Designing a minibinder for DNA-directed RNA polymerase sigma-70 factor

Target, possibly one domain of the protein: MKFIKDNTRLKQLEDAELIARYQQTGNLELLGVLYNRYMHLVFGVCLNYFKDEEQSKDAVMQIFEELVVKVKVHQIQNFKSWLHVLTRNHCLMALRKASRNNVVSLEEGLVENSDFVHLDMDNAKETQLSTMEKCMESLPEEQRISVDLFYLQEKNYKEVAAITGYDLLKVKSYIQNGKRNLKICIERNSGG

Starting binder: SPKRISRREIIDFVFRFFEAIFSNEEEIIELLREVRDIIRSSDSGGDTREALEILLIFLAMLLD

Backbone model:
């Protein structure tokens, strides 16, 4: 079948060429070929965070849906590294939502017992953790990716630019603006 | 052997962060070292790793 031949040739293209053609055409087959190269990595990362096979399978599909838009709007030079950060951020946001819901439900549903004062402190401390998570969520994507690579993964500006495909001056701006936005957000929400 | 960290321990780290954020750079430096060591030595996943990684970003950002 002629379509099988086309897929075989697409599988031989470098990541950068698949991305360039996808950005020009919007052809989801190109994105599919690209994603299939790393889908095992995405699934493995999700399993590390979720500890649940079915949730991880769902996340793999949800991440592909994110790629449909995000790959079009970014100049990505190292797709594997960029995808790893995207996957990690997806998993962190999903876990944050689940954790907040479970904690609130448990604390509200507890019967009177010796834990009352303890639960009040845990609820206050959970609010502090939720504040940090909301501040990270509030960052524009480019800032969030850049601060993650820079602060968590300890990449320098040139390495961040190489991984993301962002212009070096924009990387500096994303990190500086991300730092400022995180500081403002945490200060505003800490009562200081 | 790898250390397991509980959610309660992470919540206590976050509490120390908010107590120190405006007035105690030495505690922020110490907390950064503690969190970084745990992340590097632990294979914990899920919620506990998420919270530690977010906290590490804030600690490193504030000291930059």
């Amino acid at each position: 079948m002629k379509f099988i031949k086309d897929n075989t040739r697409l599988k031989q293209l470098e990541d950068a060429e698949l991305i360039a053609r996808y950005q020009q055409t919007g052809n989801l087959e190109l994105l599919g070929v690209l994603y299939n190269r790393y889908m095992h990595l995405v699934f493995g990362v999700c399993l590390n965070y979720f500890k649940d096979e079915e949730q991880s399978k769902d996340a793999v599909m949800q991440i592909f849906e994110e790629l449909v838009v995000k790959v079009k709007v970014h100049q990505i030079q190292n797709f594997k590294s960029w995808l790893h950060v995207l996957t990690r951020n997806h998993c962190l946001m999903a876990l944050r939502k689940a954790s907040r819901n479970n904690v609130v439900s448990l604390e509200e549903g507890l019967v009177e017992n010796s834990d009352f004062v303890h639960l009040d402190m845990d609820n206050a401390k959970e609010t502090q953790l939720s504040t940090m998570e909301k501040c990270m969520e509030s960052l524009p994507e480019e800032q969030r990716i850049s601060v993650d690579l820079f602060y968590l993964q300890e990449k320098n500006y040139k390495e961040v630019a190489a991984i993301t495909g962002y212009d070096l001056l924009k990387v500096k701006s994303y990190i500086q603006n991300g730092k400022r936005n995180l500081k403002i957000c945490i200060e505003r929400n800490s009562g200081g | 052997s790898p250390k397991r960290i509980s959610r309660r321990e992470i919540i206590d780290f976050v509490f120390r962060f908010f107590e120190a954020i405006f007035s105690n750079e030495e505690e922020i430096i110490e907390l950064l070292r503690e969190v970084r060591d745990i992340i590097r030595s632990s294979d914990s996943g899920g919620d506990t790793r998420e919270a530690l990684e977010i906290l590490l970003i804030f600690l490193a950002m504030l000291l930059d």

All structures and binding outcomes here are computed predictions, not measurements.

What happens with arginine in place of the binder's Glu50? This third-helix glutamate packs against the target's Arg96, forming a salt bridge and a hydrogen bond to its backbone.

Result: Predicted affinity decreases sharply. The binder shifts, and Arg50 pairs with the target's Asp148 instead. Reversing the charge probably costs more than the new pairing returns.

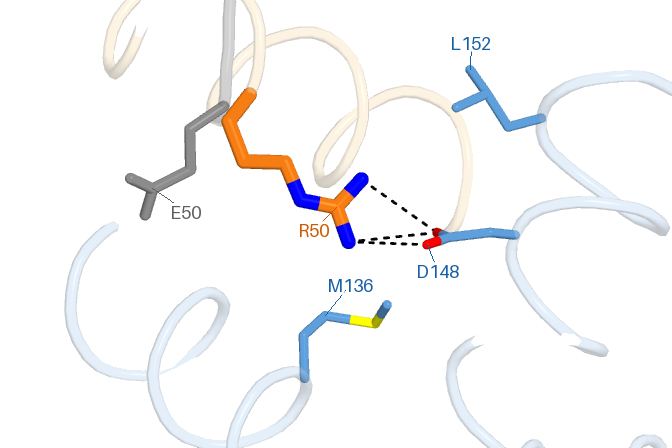
Arginine (orange) in place of Glu50 (gray), with the target's Met136, Asp148 and Leu152 (blue). The close-ups each come from a single predicted structure, whose polar contacts are dashed; the description keeps to bonds found in a majority of the models.

How does the binder fare with isoleucine in place of Phe58 and arginine in place of Met61? Phe58 contacts the target's Met132, Met136, Leu182 and Ile186, while Met61 meets Tyr151, Lys179, Leu182 and Lys183.

Result: The variant is predicted to destabilize the complex severely, and no reliable pose emerges. Isoleucine may fit the hydrophobic patch poorly, or the lysines may repel arginine.

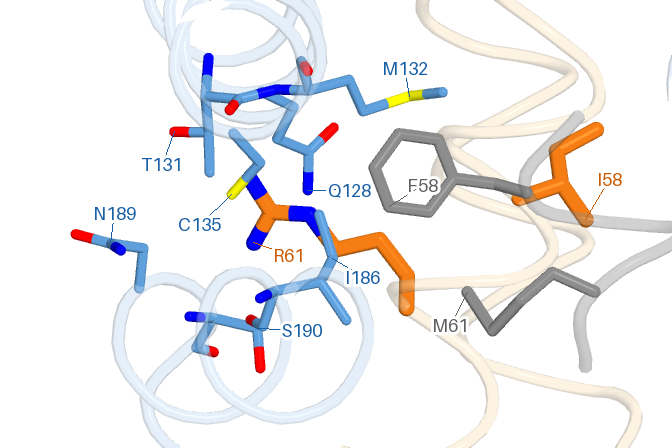
Isoleucine in place of Phe58 and arginine in place of Met61, with target residues including Met132 and Ile186.

What about leucine in place of Arg7 and asparagine in place of Ala51? Arg7, in the first helix, forms a salt bridge with the target's Glu126, and Ala51 rests against its Leu129.

Result: These swaps are expected to hurt badly, leaving the binder's position uncertain. Losing a charge pair or putting a polar group beside leucine could each be responsible.

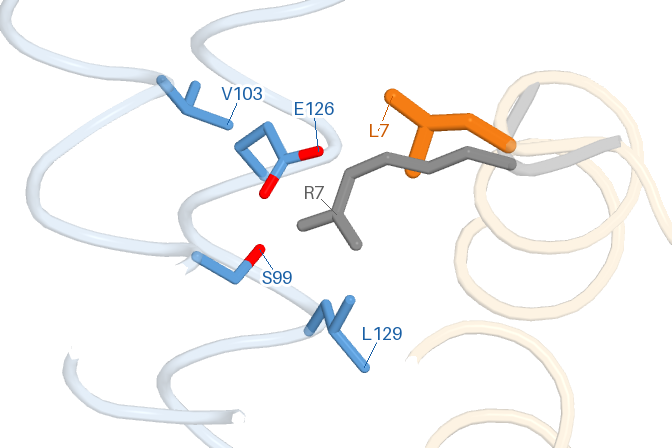
Leucine in place of Arg7, with the target's Glu126 and Leu129.

What follows from glutamate in place of Asp47 and glutamine in place of Ile57? Asp47 only grazes the target's Leu95 and Ser99, whereas Ile57 sits against its Met136, Tyr151 and Leu152.

Result: Predicted affinity falls steeply, with no dependable pose. A polar amide among hydrophobic side chains is the likelier cause, though neither swap is tested alone.

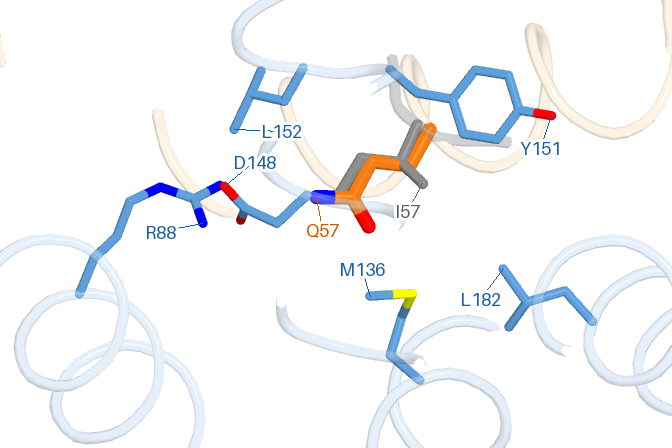
Glutamine in place of Ile57, with the target's Met136, Tyr151 and Leu152.

What does phenylalanine in place of Leu62 do? This leucine, near the end of the third helix, makes no lasting contact with the target.

Result: The swap is predicted to stabilize the complex, and this variant replaces the starting binder as the parent sequence for further swaps. Phe62 lies against the target's Lys183 and Ile186, so the larger ring apparently reaches surface that leucine misses.

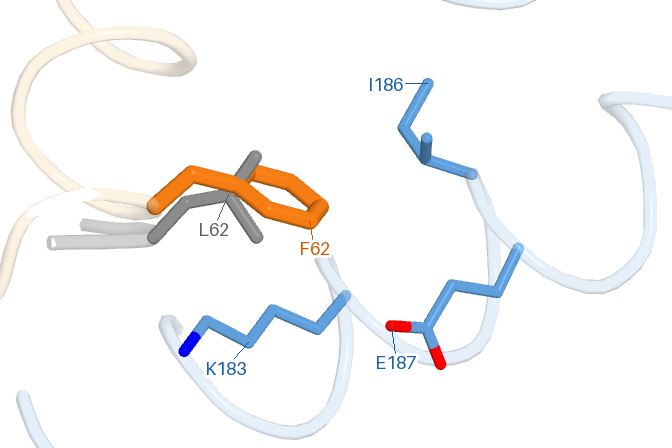
Phenylalanine in place of Leu62, with the target's Lys183, Ile186 and Glu187.

What comes of isoleucine in place of Arg49 and tyrosine in place of Phe62? The binder's Arg49 leans on the target's Tyr49, and Phe62 on its Lys183 and Ile186.

Result: Predicted affinity is about unchanged, and the parent sequence stays. Tyr62 keeps the ring's packing and adds a hydrogen bond to the target's Glu187, but Ile49 loses touch with the target. Gain and loss may cancel.

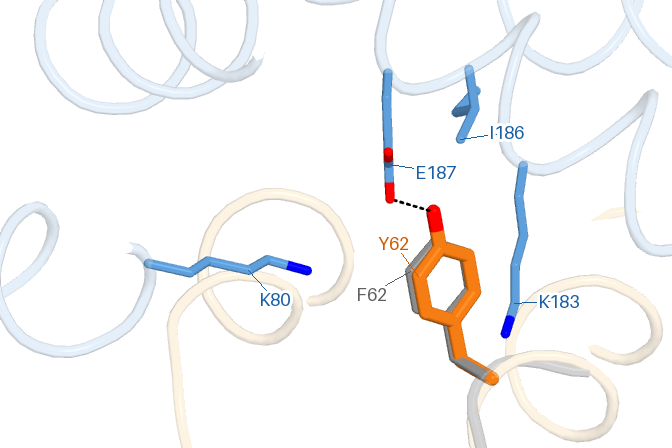
Tyrosine in place of Phe62, with the target's Lys183, Ile186 and Glu187.

And alanine in place of Arg8, with methionine in place of Leu56? Arg8 forms a salt bridge with the target's Asp122, and Leu56 contacts its Leu152.

Result: The pair is expected to make little difference and is not kept. The pose shifts and the salt bridge disappears, while Met56 still meets Leu152. That bridge seems dispensable.

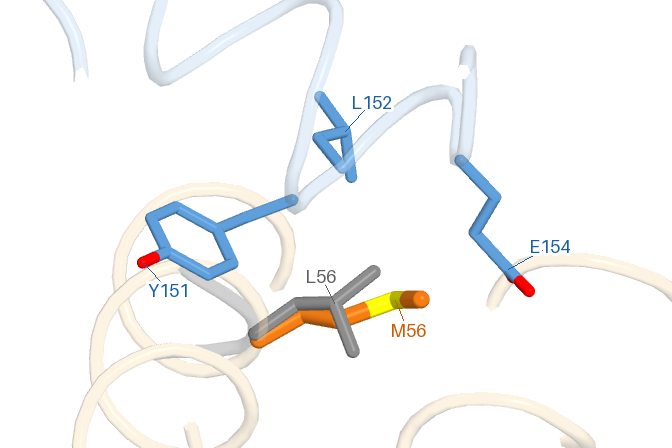
Methionine in place of Leu56, with the target's Tyr151, Leu152 and Glu154.

How do glutamate in place of Arg40 and methionine in place of Phe58 affect things? In the parent sequence, Arg40 of the second helix has no stable target contact, and Phe58 touches the target's Met132, Leu182 and Ile186.

Result: Predicted affinity increases, and both swaps join the parent sequence. Met58 keeps those partners and also reaches the target's Met136, while Glu40 makes no persistent contact. A flexible chain may fit this patch better than a ring, although the charge reversal could contribute too.

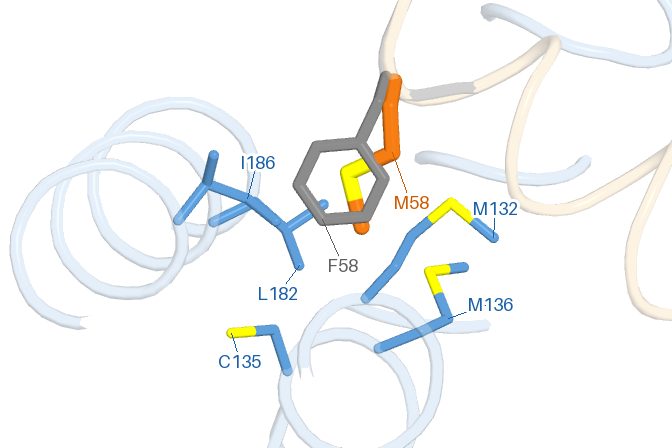
Methionine in place of Phe58, with the target's Met132, Met136, Leu182 and Ile186.

What is the effect of tyrosine in place of Arg8 and alanine in place of Val14? Arg8 pairs with the target's Asp122, and Val14 nestles against its Gln128, Leu129 and Met132.

Result: The variant is predicted to destabilize the complex greatly. The binder moves, Tyr8 meets the target's Leu47, and Ala14 retains only Leu129. Since the Arg8 bridge seemed dispensable earlier, lost packing at position 14 or the added bulk of tyrosine is the likelier cause.

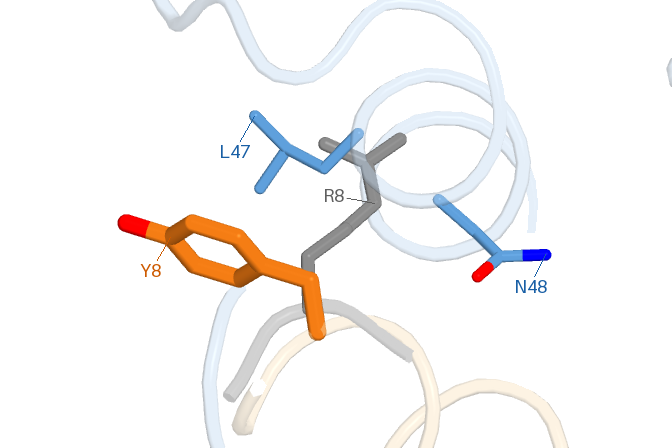
Tyrosine in place of Arg8, with the target's Leu47 and Asn48.

What about histidine in place of Phe18 and leucine in place of Ala51? Phe18 lies against the target's Gln128, Ile186 and Ser190, while Ala51 now just brushes its Leu129, Met132 and Glu133.

Result: A large drop in affinity is predicted. His18 holds only Gln128, and Leu51 presses on Leu129 and Glu133. The smaller, polar ring probably gives up useful hydrophobic contact, though leucine may also crowd its site.

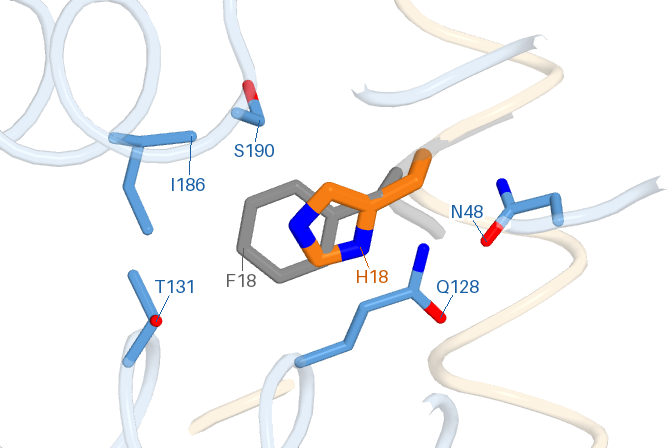
Histidine in place of Phe18, with the target's Gln128, Ile186 and Ser190.

How does serine in place of Phe62 fare? The ring currently touches the target's Lys183, Ile186 and Glu187.

Result: This swap is expected to hurt greatly. Ser62 makes no lasting contact, and the binder's Met58 loses the target's Met136. Together with the leucine and tyrosine variants, this suggests that position 62 benefits from an aromatic ring's reach.

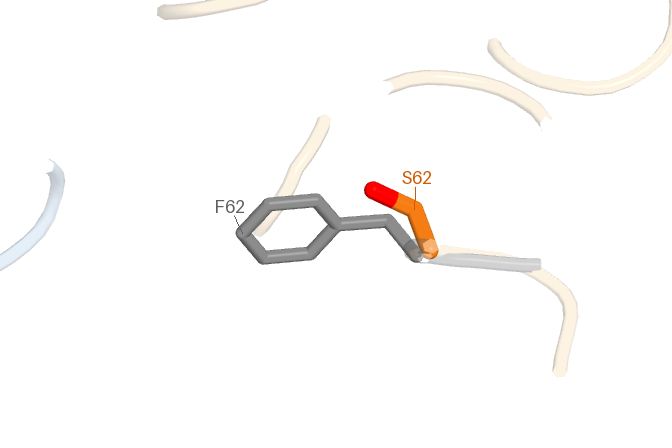
Serine in place of Phe62, with no target residue near enough to be drawn.

What happens with alanine in place of Phe17? This first-helix residue rests on the target's Ile186.

Result: Predicted affinity decreases sharply. Ala17 falls short of the target, the pose shifts, and the binder's Met58 again loses the target's Met136. The ring may both cover Ile186 and brace the binder's helices.

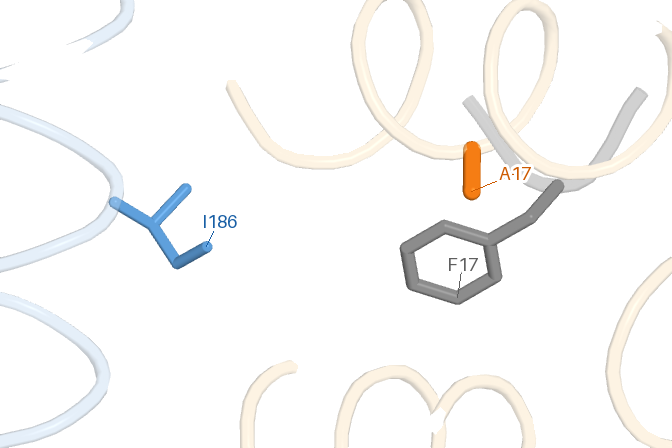
Alanine in place of Phe17, with the target's Ile186.

What does tyrosine in place of Arg7 bring? The arginine forms a salt bridge with the target's Glu126.

Result: The swap is predicted to destabilize the complex. Tyr7 settles on the target's Leu129, but the Glu126 bridge is gone, as are those from the binder's Arg8 and Asp12 to the target's Asp122 and Lys125. The new packing apparently cannot replace these charge pairs.

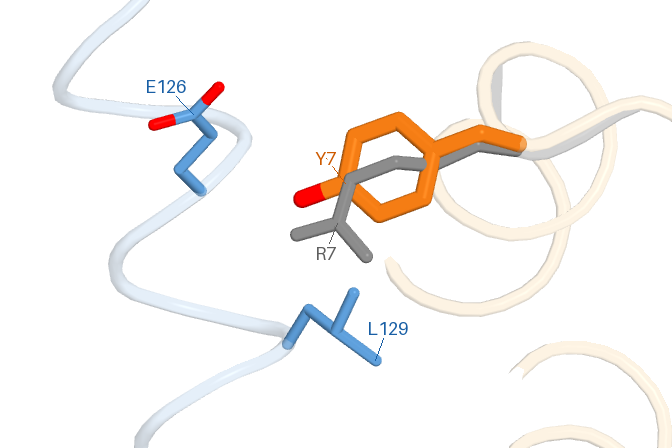
Tyrosine in place of Arg7, with the target's Glu126 and Leu129.

What follows from leucine in place of Ile11 and valine in place of Met61? Ile11 contacts the target's Lys125, Glu126 and Leu129, and Met61 its Tyr151, Lys179 and Leu182.

Result: The pair is expected to help, and both swaps enter the parent sequence. Leu11 keeps the same partners, while Val61 keeps its own and adds the target's Lys183. The hydrophobic fit may be closer, but the contacts change too little to say which swap matters.

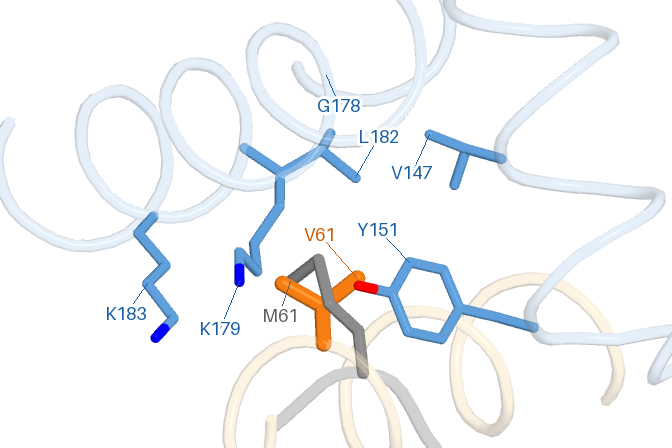
Valine in place of Met61, with the target's Tyr151, Lys179, Leu182 and Lys183.

And glycine in place of Phe15? This ring lies on the target's Met121 and Lys125.

Result: Predicted affinity stays about level, and the swap is not adopted. Gly15 merely skims the target's Lys125 and Gln128. The pose shifts, and the binder's Phe22 trades the target's Leu41, Lys80 and His84 for Glu187. The contacts do not clearly explain why losing a whole ring costs so little.

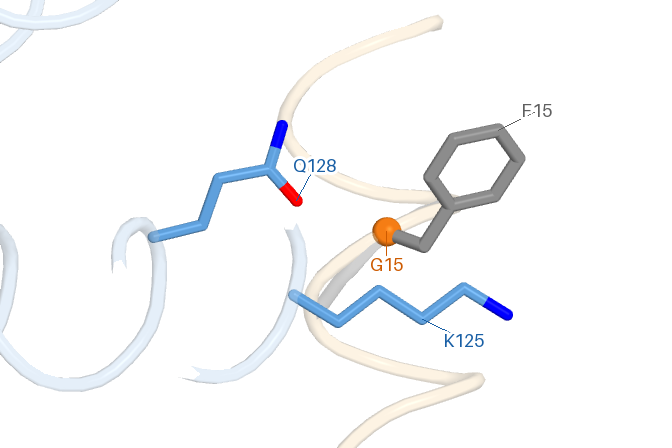
Glycine in place of Phe15, with the target's Lys125 and Gln128.

The best design overall carries Leu11, Glu40, Met58, Val61 and Phe62. Its interface is modelled confidently, and its predicted affinity is far above that of the starting binder.

Final binder: SPKRISRREILDFVFRFFEAIFSNEEEIIELLREVRDIIESSDSGGDTREALEILLIMLAVFLD

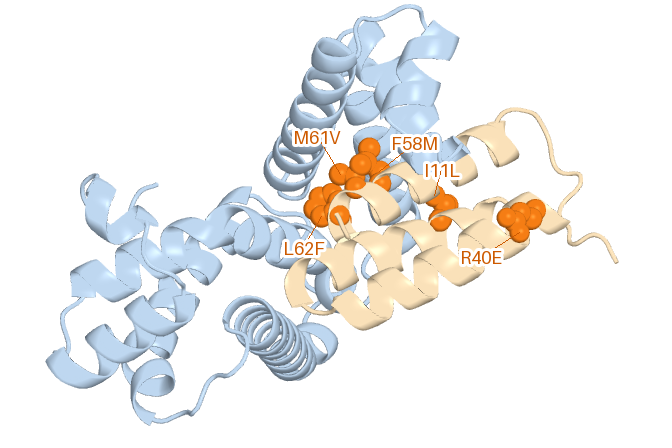
The final complex, with the target pale blue, the binder pale orange and the changed side chains as orange spheres.

So what does this target want from a binder? The predictions favor hydrophobic coverage of its Leu129, Met132, Met136, Tyr151, Leu152, Leu182 and Ile186. On the binder, the clearest preferences are for aromatic rings at 17 and 62 and for charge pairing from Arg7 to the target's Glu126. Glu50 is also preferred to arginine, though its original salt bridge does not persist.

Evidence from paired swaps is less direct. It favors leucine at 11, valine at 14 and 61, phenylalanine at 18, alanine at 51, isoleucine at 57 and methionine at 58. Positions 15 and 56 look more tolerant, as does alanine at 8. The predictions argue against trimming the rings at 17 and 62 and, more tentatively, against polar or charged side chains at 18, 51, 57 and 61.